Researcher: The binder covers a strand surface of the bacterial CRISPR-associated endoribonuclease Cas2, along with neighbouring loops and helices.

The target is MRVLLFFDLPMETPKERYFYNRFRRSLLKEGFIMQQKSVYTKLALNSSSVNLIKSRIKKDLPPNGLVQVLVVTERQFSSVDTFIGEVHYSNLDSTDRLIIL

The starting minibinder is SNKELRRLIVEGHSLYKQIKKAKKAGDKKKAKRLKKKAKKVLARLRKYNRDPTLSLAMRIALFTVQGELQEALYMN

Predicted starting complex, target first:
Amino acid sequence: MRVLLFFDLPMETPKERYFYNRFRRSLLKEGFIMQQKSVYTKLALNSSSVNLIKSRIKKDLPPNGLVQVLVVTERQFSSVDTFIGEVHYSNLDSTDRLIIL
Amino acid sequence: SNKELRRLIVEGHSLYKQIKKAKKAGDKKKAKRLKKKAKKVLARLRKYNRDPTLSLAMRIALFTVQGELQEALYMN
Repeated sequence: MRVLLFFDLPMETPKERYFYNRFRRSLLKEGFIMQQKSVYTKLALNSSSVNLIKSRIKKDLPPNGLVQVLVVTERQFSSVDTFIGEVHYSNLDSTDRLIIL
Repeated sequence: SNKELRRLIVEGHSLYKQIKKAKKAGDKKKAKRLKKKAKKVLARLRKYNRDPTLSLAMRIALFTVQGELQEALYMN
């Protein structure tokens, strides 16, 4: 299983940037990997691990903004292709290659 | 619709790259002009955040470009 986390957090003020960076650091400490800007993922072995991960995210939520969490199978995640321009790559391994569809 | 969203994603990613290039070149006037456009694109992209019909691939692309634009706008 793979946990996908998407966020849109305010960043216009210094206080907002503080909470943005604090949330990012907490995700990294919890073992999330930055796949792309504002897209983080963590591998989970089973449903119990997923529930623990969600619980920890809920405890560390920033005061404002949007955080979305999706749980997918490894097959679903590996089947996602995202292209920028005409070059095809599996999964989200490069920020310069984000657009097609 | 998906056509509009795809165009916004392409435009946003292009703006991100152009802003980074202008900053590296020290072209503050160009960077400021591009950031004004980037704010407009970001606002339009955000309207799709809660759309339940987006494919996983489109949602990944949407949030990736939003993050890129926010970095370009509000970080060094």

How do they meet?

Modeller: Mainly through the binder's third helix, which lies across the target's Phe6 and reaches the loop from Leu9 to Glu12. Every structure and change in binding here is predicted, not measured. Each trial is compared with the parent, the best design so far.

Researcher: What does R6K do?

Modeller: It gives a better predicted binder and becomes the parent. Neither side chain at this first-helix position touches the target steadily, so the contacts don't explain the gain.

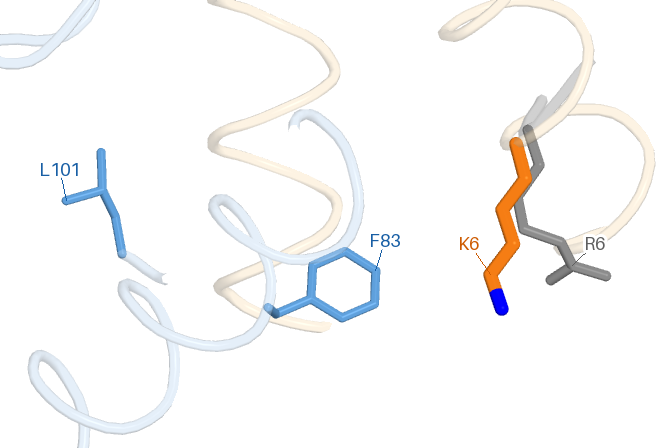
R6K near the target's Phe83 and Leu101, with the old side chain gray, the new one orange and target residues blue. Throughout, dashed lines are the polar contacts of just the one model drawn; the description keeps to bonds found in a majority of the models.

Researcher: And R59K + I60Y + E68R + Y74H, along the third helix?

Modeller: That comes out behind in the prediction. Lys59 and His74 preserve their predecessors' contacts, and Tyr60 reaches more hydrophobic surface. But Arg68 gives up glutamate's contact with the target's Lys37, and the binder's Glu71 loses its salt bridge to that lysine. The charge reversal may be responsible, though it isn't tested alone.

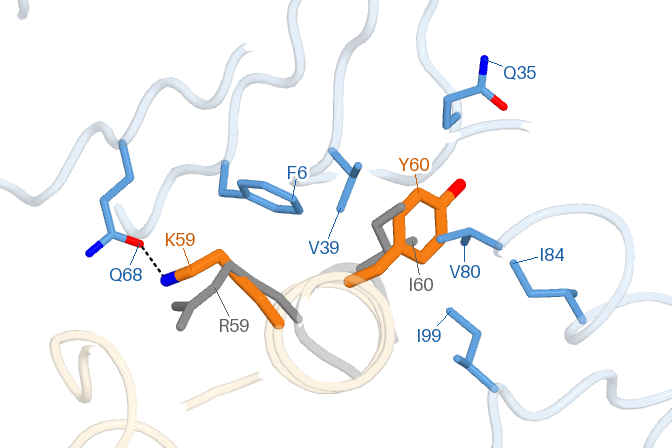
I60Y and R59K with target residues including Phe6, Val39, Gln68, Val80 and Ile84.

Researcher: What about K6R + R46W + A57S + Q70K?

Modeller: The modelled interface improves, and this becomes the parent, with Arg6 restored. Trp46, in the second helix, gives up arginine's salt bridge to the target's Asp8. Lys70 forms one instead, while keeping glutamine's hydrogen bond to the target's Leu9 backbone and its contact with Met11. Arg6 and Ser57 only graze the target. Lysine's double role plausibly helps, but the mutations share the credit.

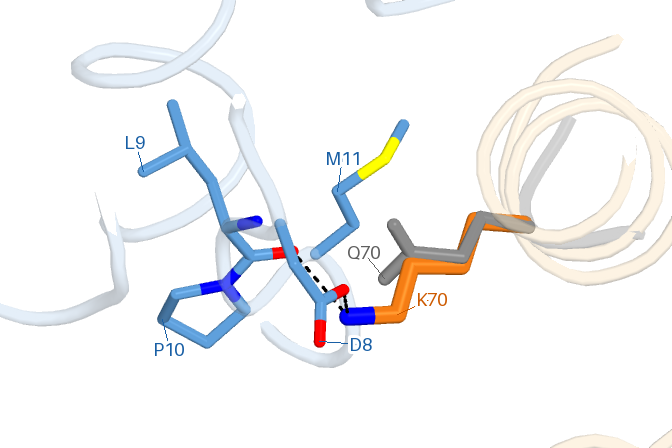
Q70K beside the target's Asp8, Leu9, Pro10 and Met11.

Researcher: How does H13Y + N49T + R59Q + G67R fare?

Modeller: It is a much poorer predicted binder. Tyr13 gains contact with the target's Ile84, and Gln59 retains arginine's contacts. Thr49, however, loses asparagine's hold on the target's Asp8 and Leu66. Arg67 makes new contacts but puts a bulky positive side chain beside the target's Lys37, where glycine took little room. Either change could outweigh the gains.

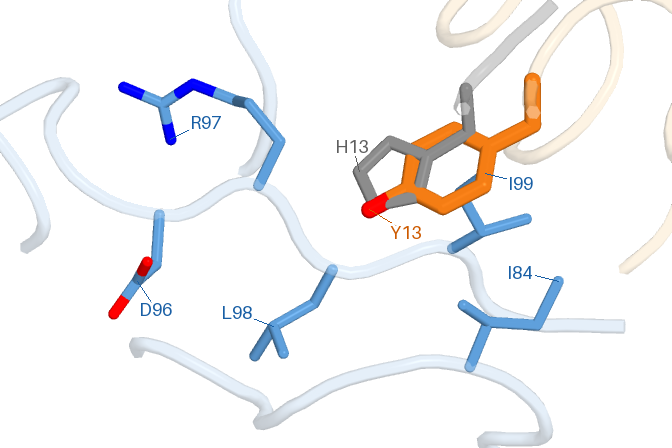
H13Y with the target's Ile84 and Asp96 through Ile99.

Researcher: What happens with F63R alone?

Modeller: The modelled interface deteriorates sharply. Phe63, midway along the third helix, rests against the target's Phe6, Phe7 and Leu66. Arginine leaves Leu66 and hydrogen-bonds to the target's Gln68, while the binder's Asn49 and Arg59 lose their bonds to it. This hydrophobic patch seems to suit a ring far better than a charge.

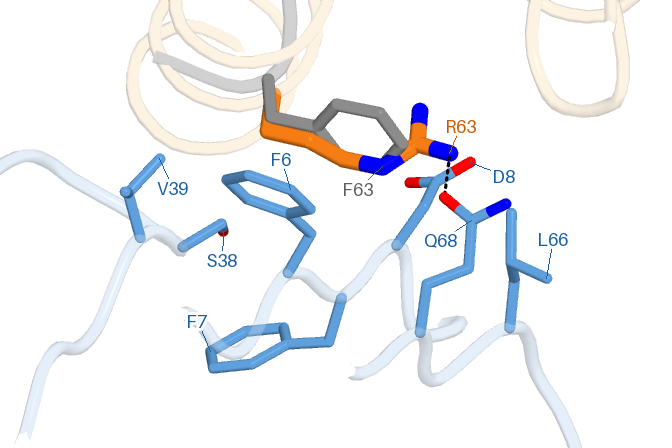
F63R among target residues including Phe6, Phe7, Leu66 and Gln68.

Researcher: And K20Q + F63N + E71P + Y74E?

Modeller: It falls far behind in the prediction and cannot be placed reliably on the target, so its contacts are unknown. It removes two aromatic rings from the interface and replaces the salt-bridging Glu71 with proline, which tends to disrupt helices. Any of these could contribute.

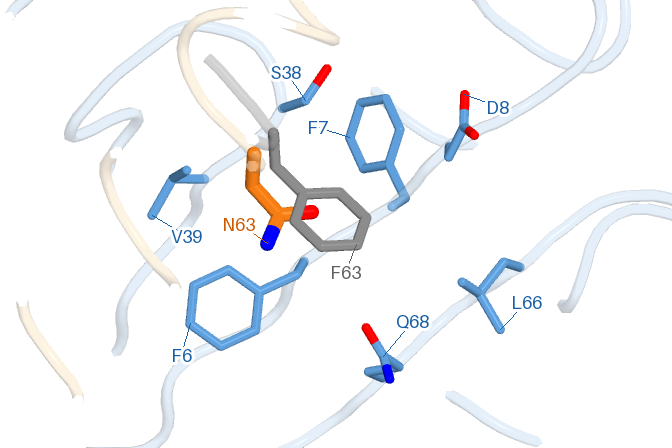
F63N with target residues including Phe6, Phe7, Leu66 and Gln68.

Researcher: Where does W46R + R59M + K70N + A72V land?

Modeller: Behind the parent in the prediction. Arg46 regains its salt bridge to the target's Asp8, but Asn70 loses both its own bridge and the bond to the Leu9 backbone. Met59 still touches the target's Phe6 but cannot replace arginine's hydrogen bond to Gln68. Val72 makes no lasting contact. The polar losses probably outweigh the restored bridge.

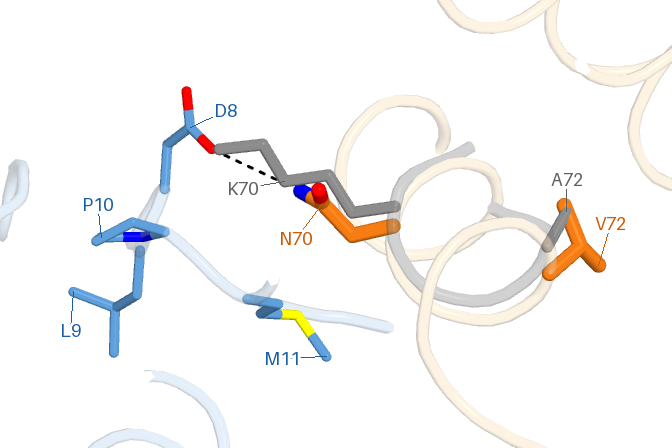
K70N and A72V with the target's Asp8, Leu9, Pro10 and Met11.

Researcher: What does R50D do, in the loop after the second helix?

Modeller: Predicted binding is about level, so the parent stays. Arginine only brushes the target's Leu66 and Gln68, while aspartate hydrogen-bonds to Gln68. An extra bond need not help, perhaps because it replaces bonds to water.

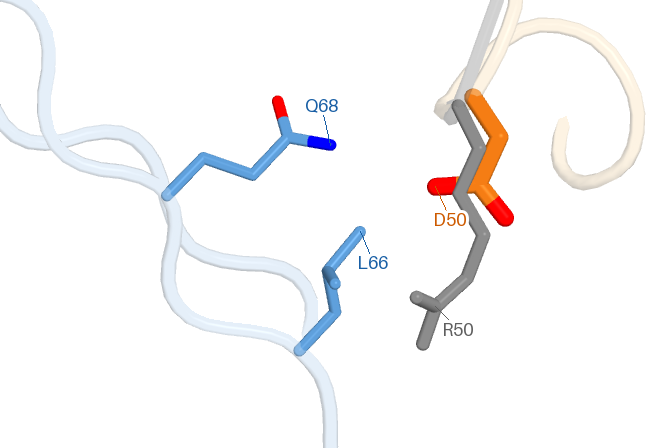
R50D beside the target's Leu66 and Gln68.

Researcher: How about L56I + V65M + E68Q + E71P?

Modeller: That makes a poorer predicted binder. Ile56 shifts from the target's Leu4 toward Val72 and Gln76, and Met65 has no stable contact. Gln68 on the binder bonds to the target's Thr95 backbone, while Pro71 touches Met11. Both acidic partners of the target's Lys37 are gone, a plausible cost alongside proline's strain on the helix.

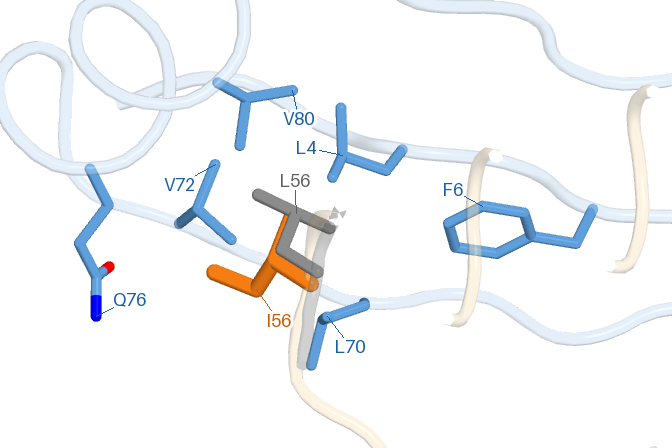
L56I with target residues including Leu4, Val72, Gln76 and Val80.

Researcher: And K20E + A61F + E68M + M75S?

Modeller: The modelled interface deteriorates. Phe61 gains contact with the target's Phe83 and Leu101, but Ser75 largely gives up methionine's contacts with Met11 and Arg17. Met68 still meets the target's Lys37, without a complementary charge, and Glu20 stays clear. The added hydrophobic contact apparently doesn't compensate.

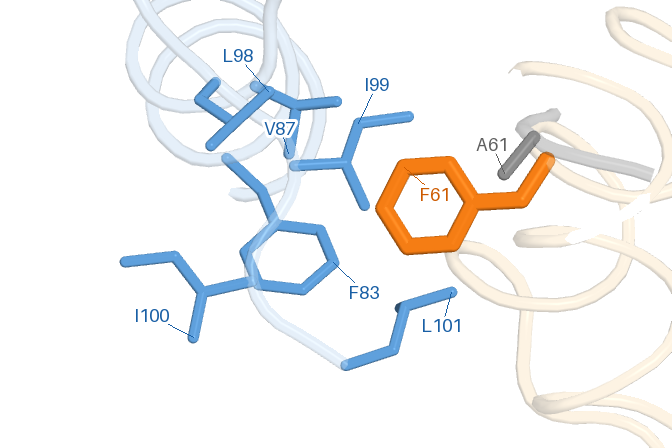
A61F with target residues including Phe83, Ile99 and Leu101.

Researcher: What comes of K17A + R59Q + E68I + E71A?

Modeller: A far poorer predicted binder, with no dependable bound arrangement. The parent's Lys17 has no regular target contact, but Arg59 engages the target's Phe6 and Gln68, and both glutamates meet Lys37. Removing those acids may matter, though R59Q also appears in an earlier large drop.

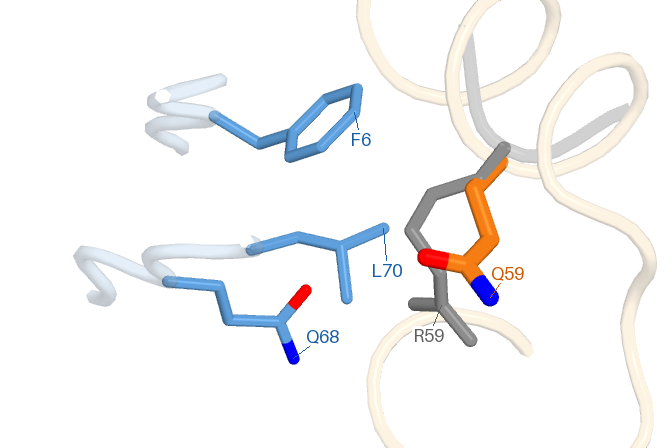
R59Q, with the variant laid onto the parent's pose, beside the target's Phe6, Gln68 and Leu70.

Researcher: What about R6K + K23R + K47Q + T53S?

Modeller: The prediction is essentially unchanged, and the parent stays. Only a light touch between Arg6 and the target's Leu101 disappears, and the other positions lack steady contacts before and after. The earlier gain from R6K doesn't recur in this combination.

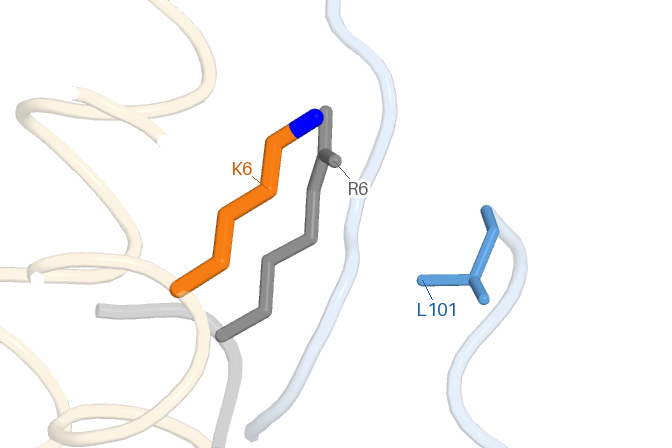
R6K near the target's Leu101.

Researcher: How does Y74R do by itself?

Modeller: It comes out far behind in the prediction. Tyr74, near the end of the third helix, lies against the target's Met11 and Glu12 and hydrogen-bonds to Glu12. Arginine leaves Glu12 and sits near the target's Arg17, while the binder's Met75 loses its contacts. Repulsion between the arginines is a likely contributor.

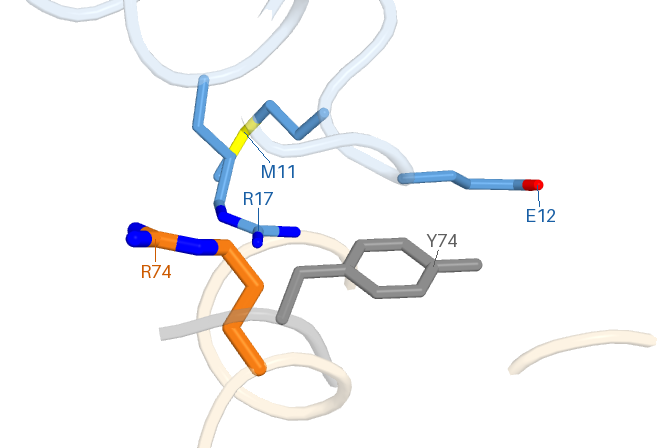
Y74R with the target's Met11, Glu12 and Arg17.

Researcher: And R50K?

Modeller: The modelled interface holds steady, and the parent is kept. Like arginine, lysine only skims the target's Leu66 and Gln68. Together with the aspartate result, this suggests that charge matters little here.

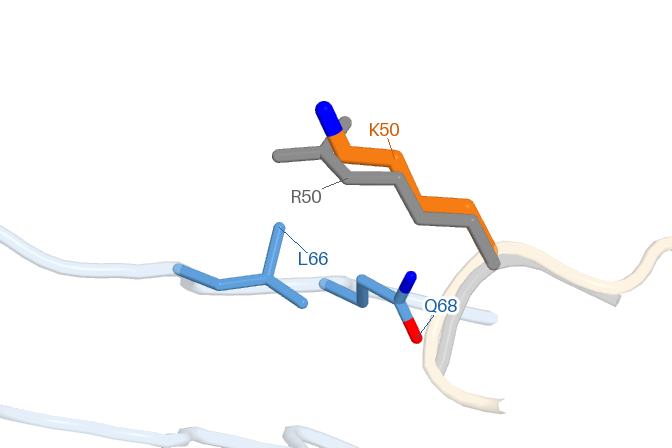
R50K beside the target's Leu66 and Gln68.

Researcher: What follows from A25K + R59M + K70Q + L73I?

Modeller: Predicted binding is poorer. Gln70 keeps the contacts with the target's Leu9 and Met11 but loses the Asp8 salt bridge, and Met59 again lacks the bond to Gln68. Neither Lys25 nor Ile73 engages the target steadily, so the lost polar links are the likelier cause.

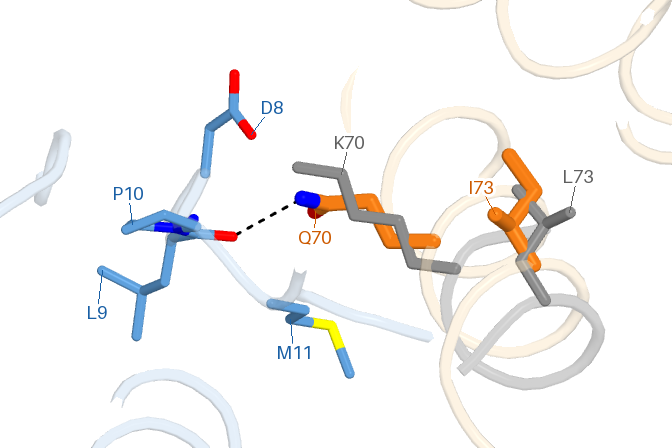
K70Q and L73I with the target's Asp8, Leu9, Pro10 and Met11.

Researcher: What does L56A do?

Modeller: It trails the parent in the prediction. Leu56, early in the third helix, nestles against the target's Leu4 and Val80, whereas alanine just grazes Leu70. The methyl group is probably too small to fill that hydrophobic space.

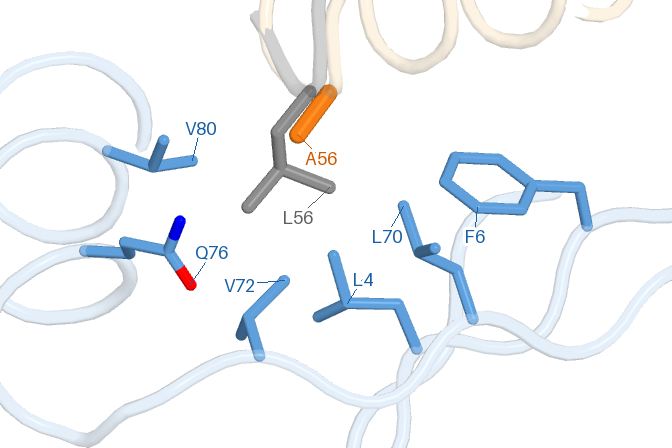
L56A with target residues including Leu4, Leu70 and Val80.

Researcher: Which design is best overall?

Modeller: The one from the third trial, which differs from the start by R46W + A57S + Q70K. It is a far better predicted binder than the start, with a confidently modelled interface.

Its sequence is SNKELRRLIVEGHSLYKQIKKAKKAGDKKKAKRLKKKAKKVLARLWKYNRDPTLSLSMRIALFTVQGELKEALYMN

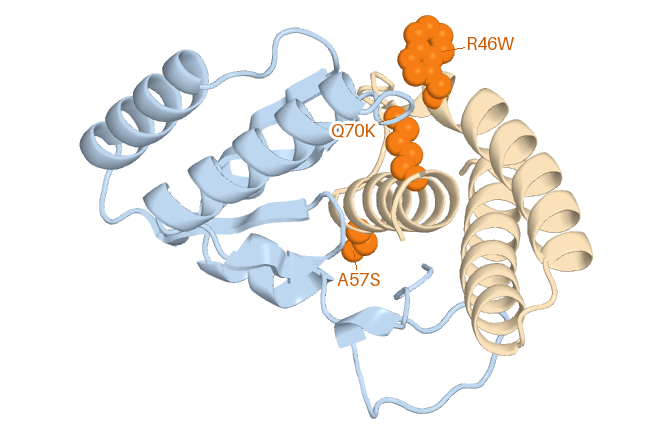
The whole final complex, with the target pale blue, the binder pale orange and side chains that differ from the start as orange spheres.

Researcher: So what does this target want from a binder?

Modeller: The predictions favor a helix with a hydrophobic core and matched polar edges. Single mutations give the clearest support to three binder residues: aromatic Phe63 against the target's Phe6, Phe7 and Leu66, bulky Leu56 against Leu4 and Val80, and Tyr74 against Met11 and Glu12.

Combined mutations suggest, less firmly, keeping Lys70 for the target's Asp8 and Leu9 backbone, Asn49 and Arg59 for its Gln68, Glu68 and Glu71 for its Lys37, and Met75 for its Met11. Binder position 50 tolerates either charge.

The predictions disfavor arginine at binder positions 63 and 74 and alanine at 56. Proline within the binding helix and positive charge near the target's Lys37 also look best avoided.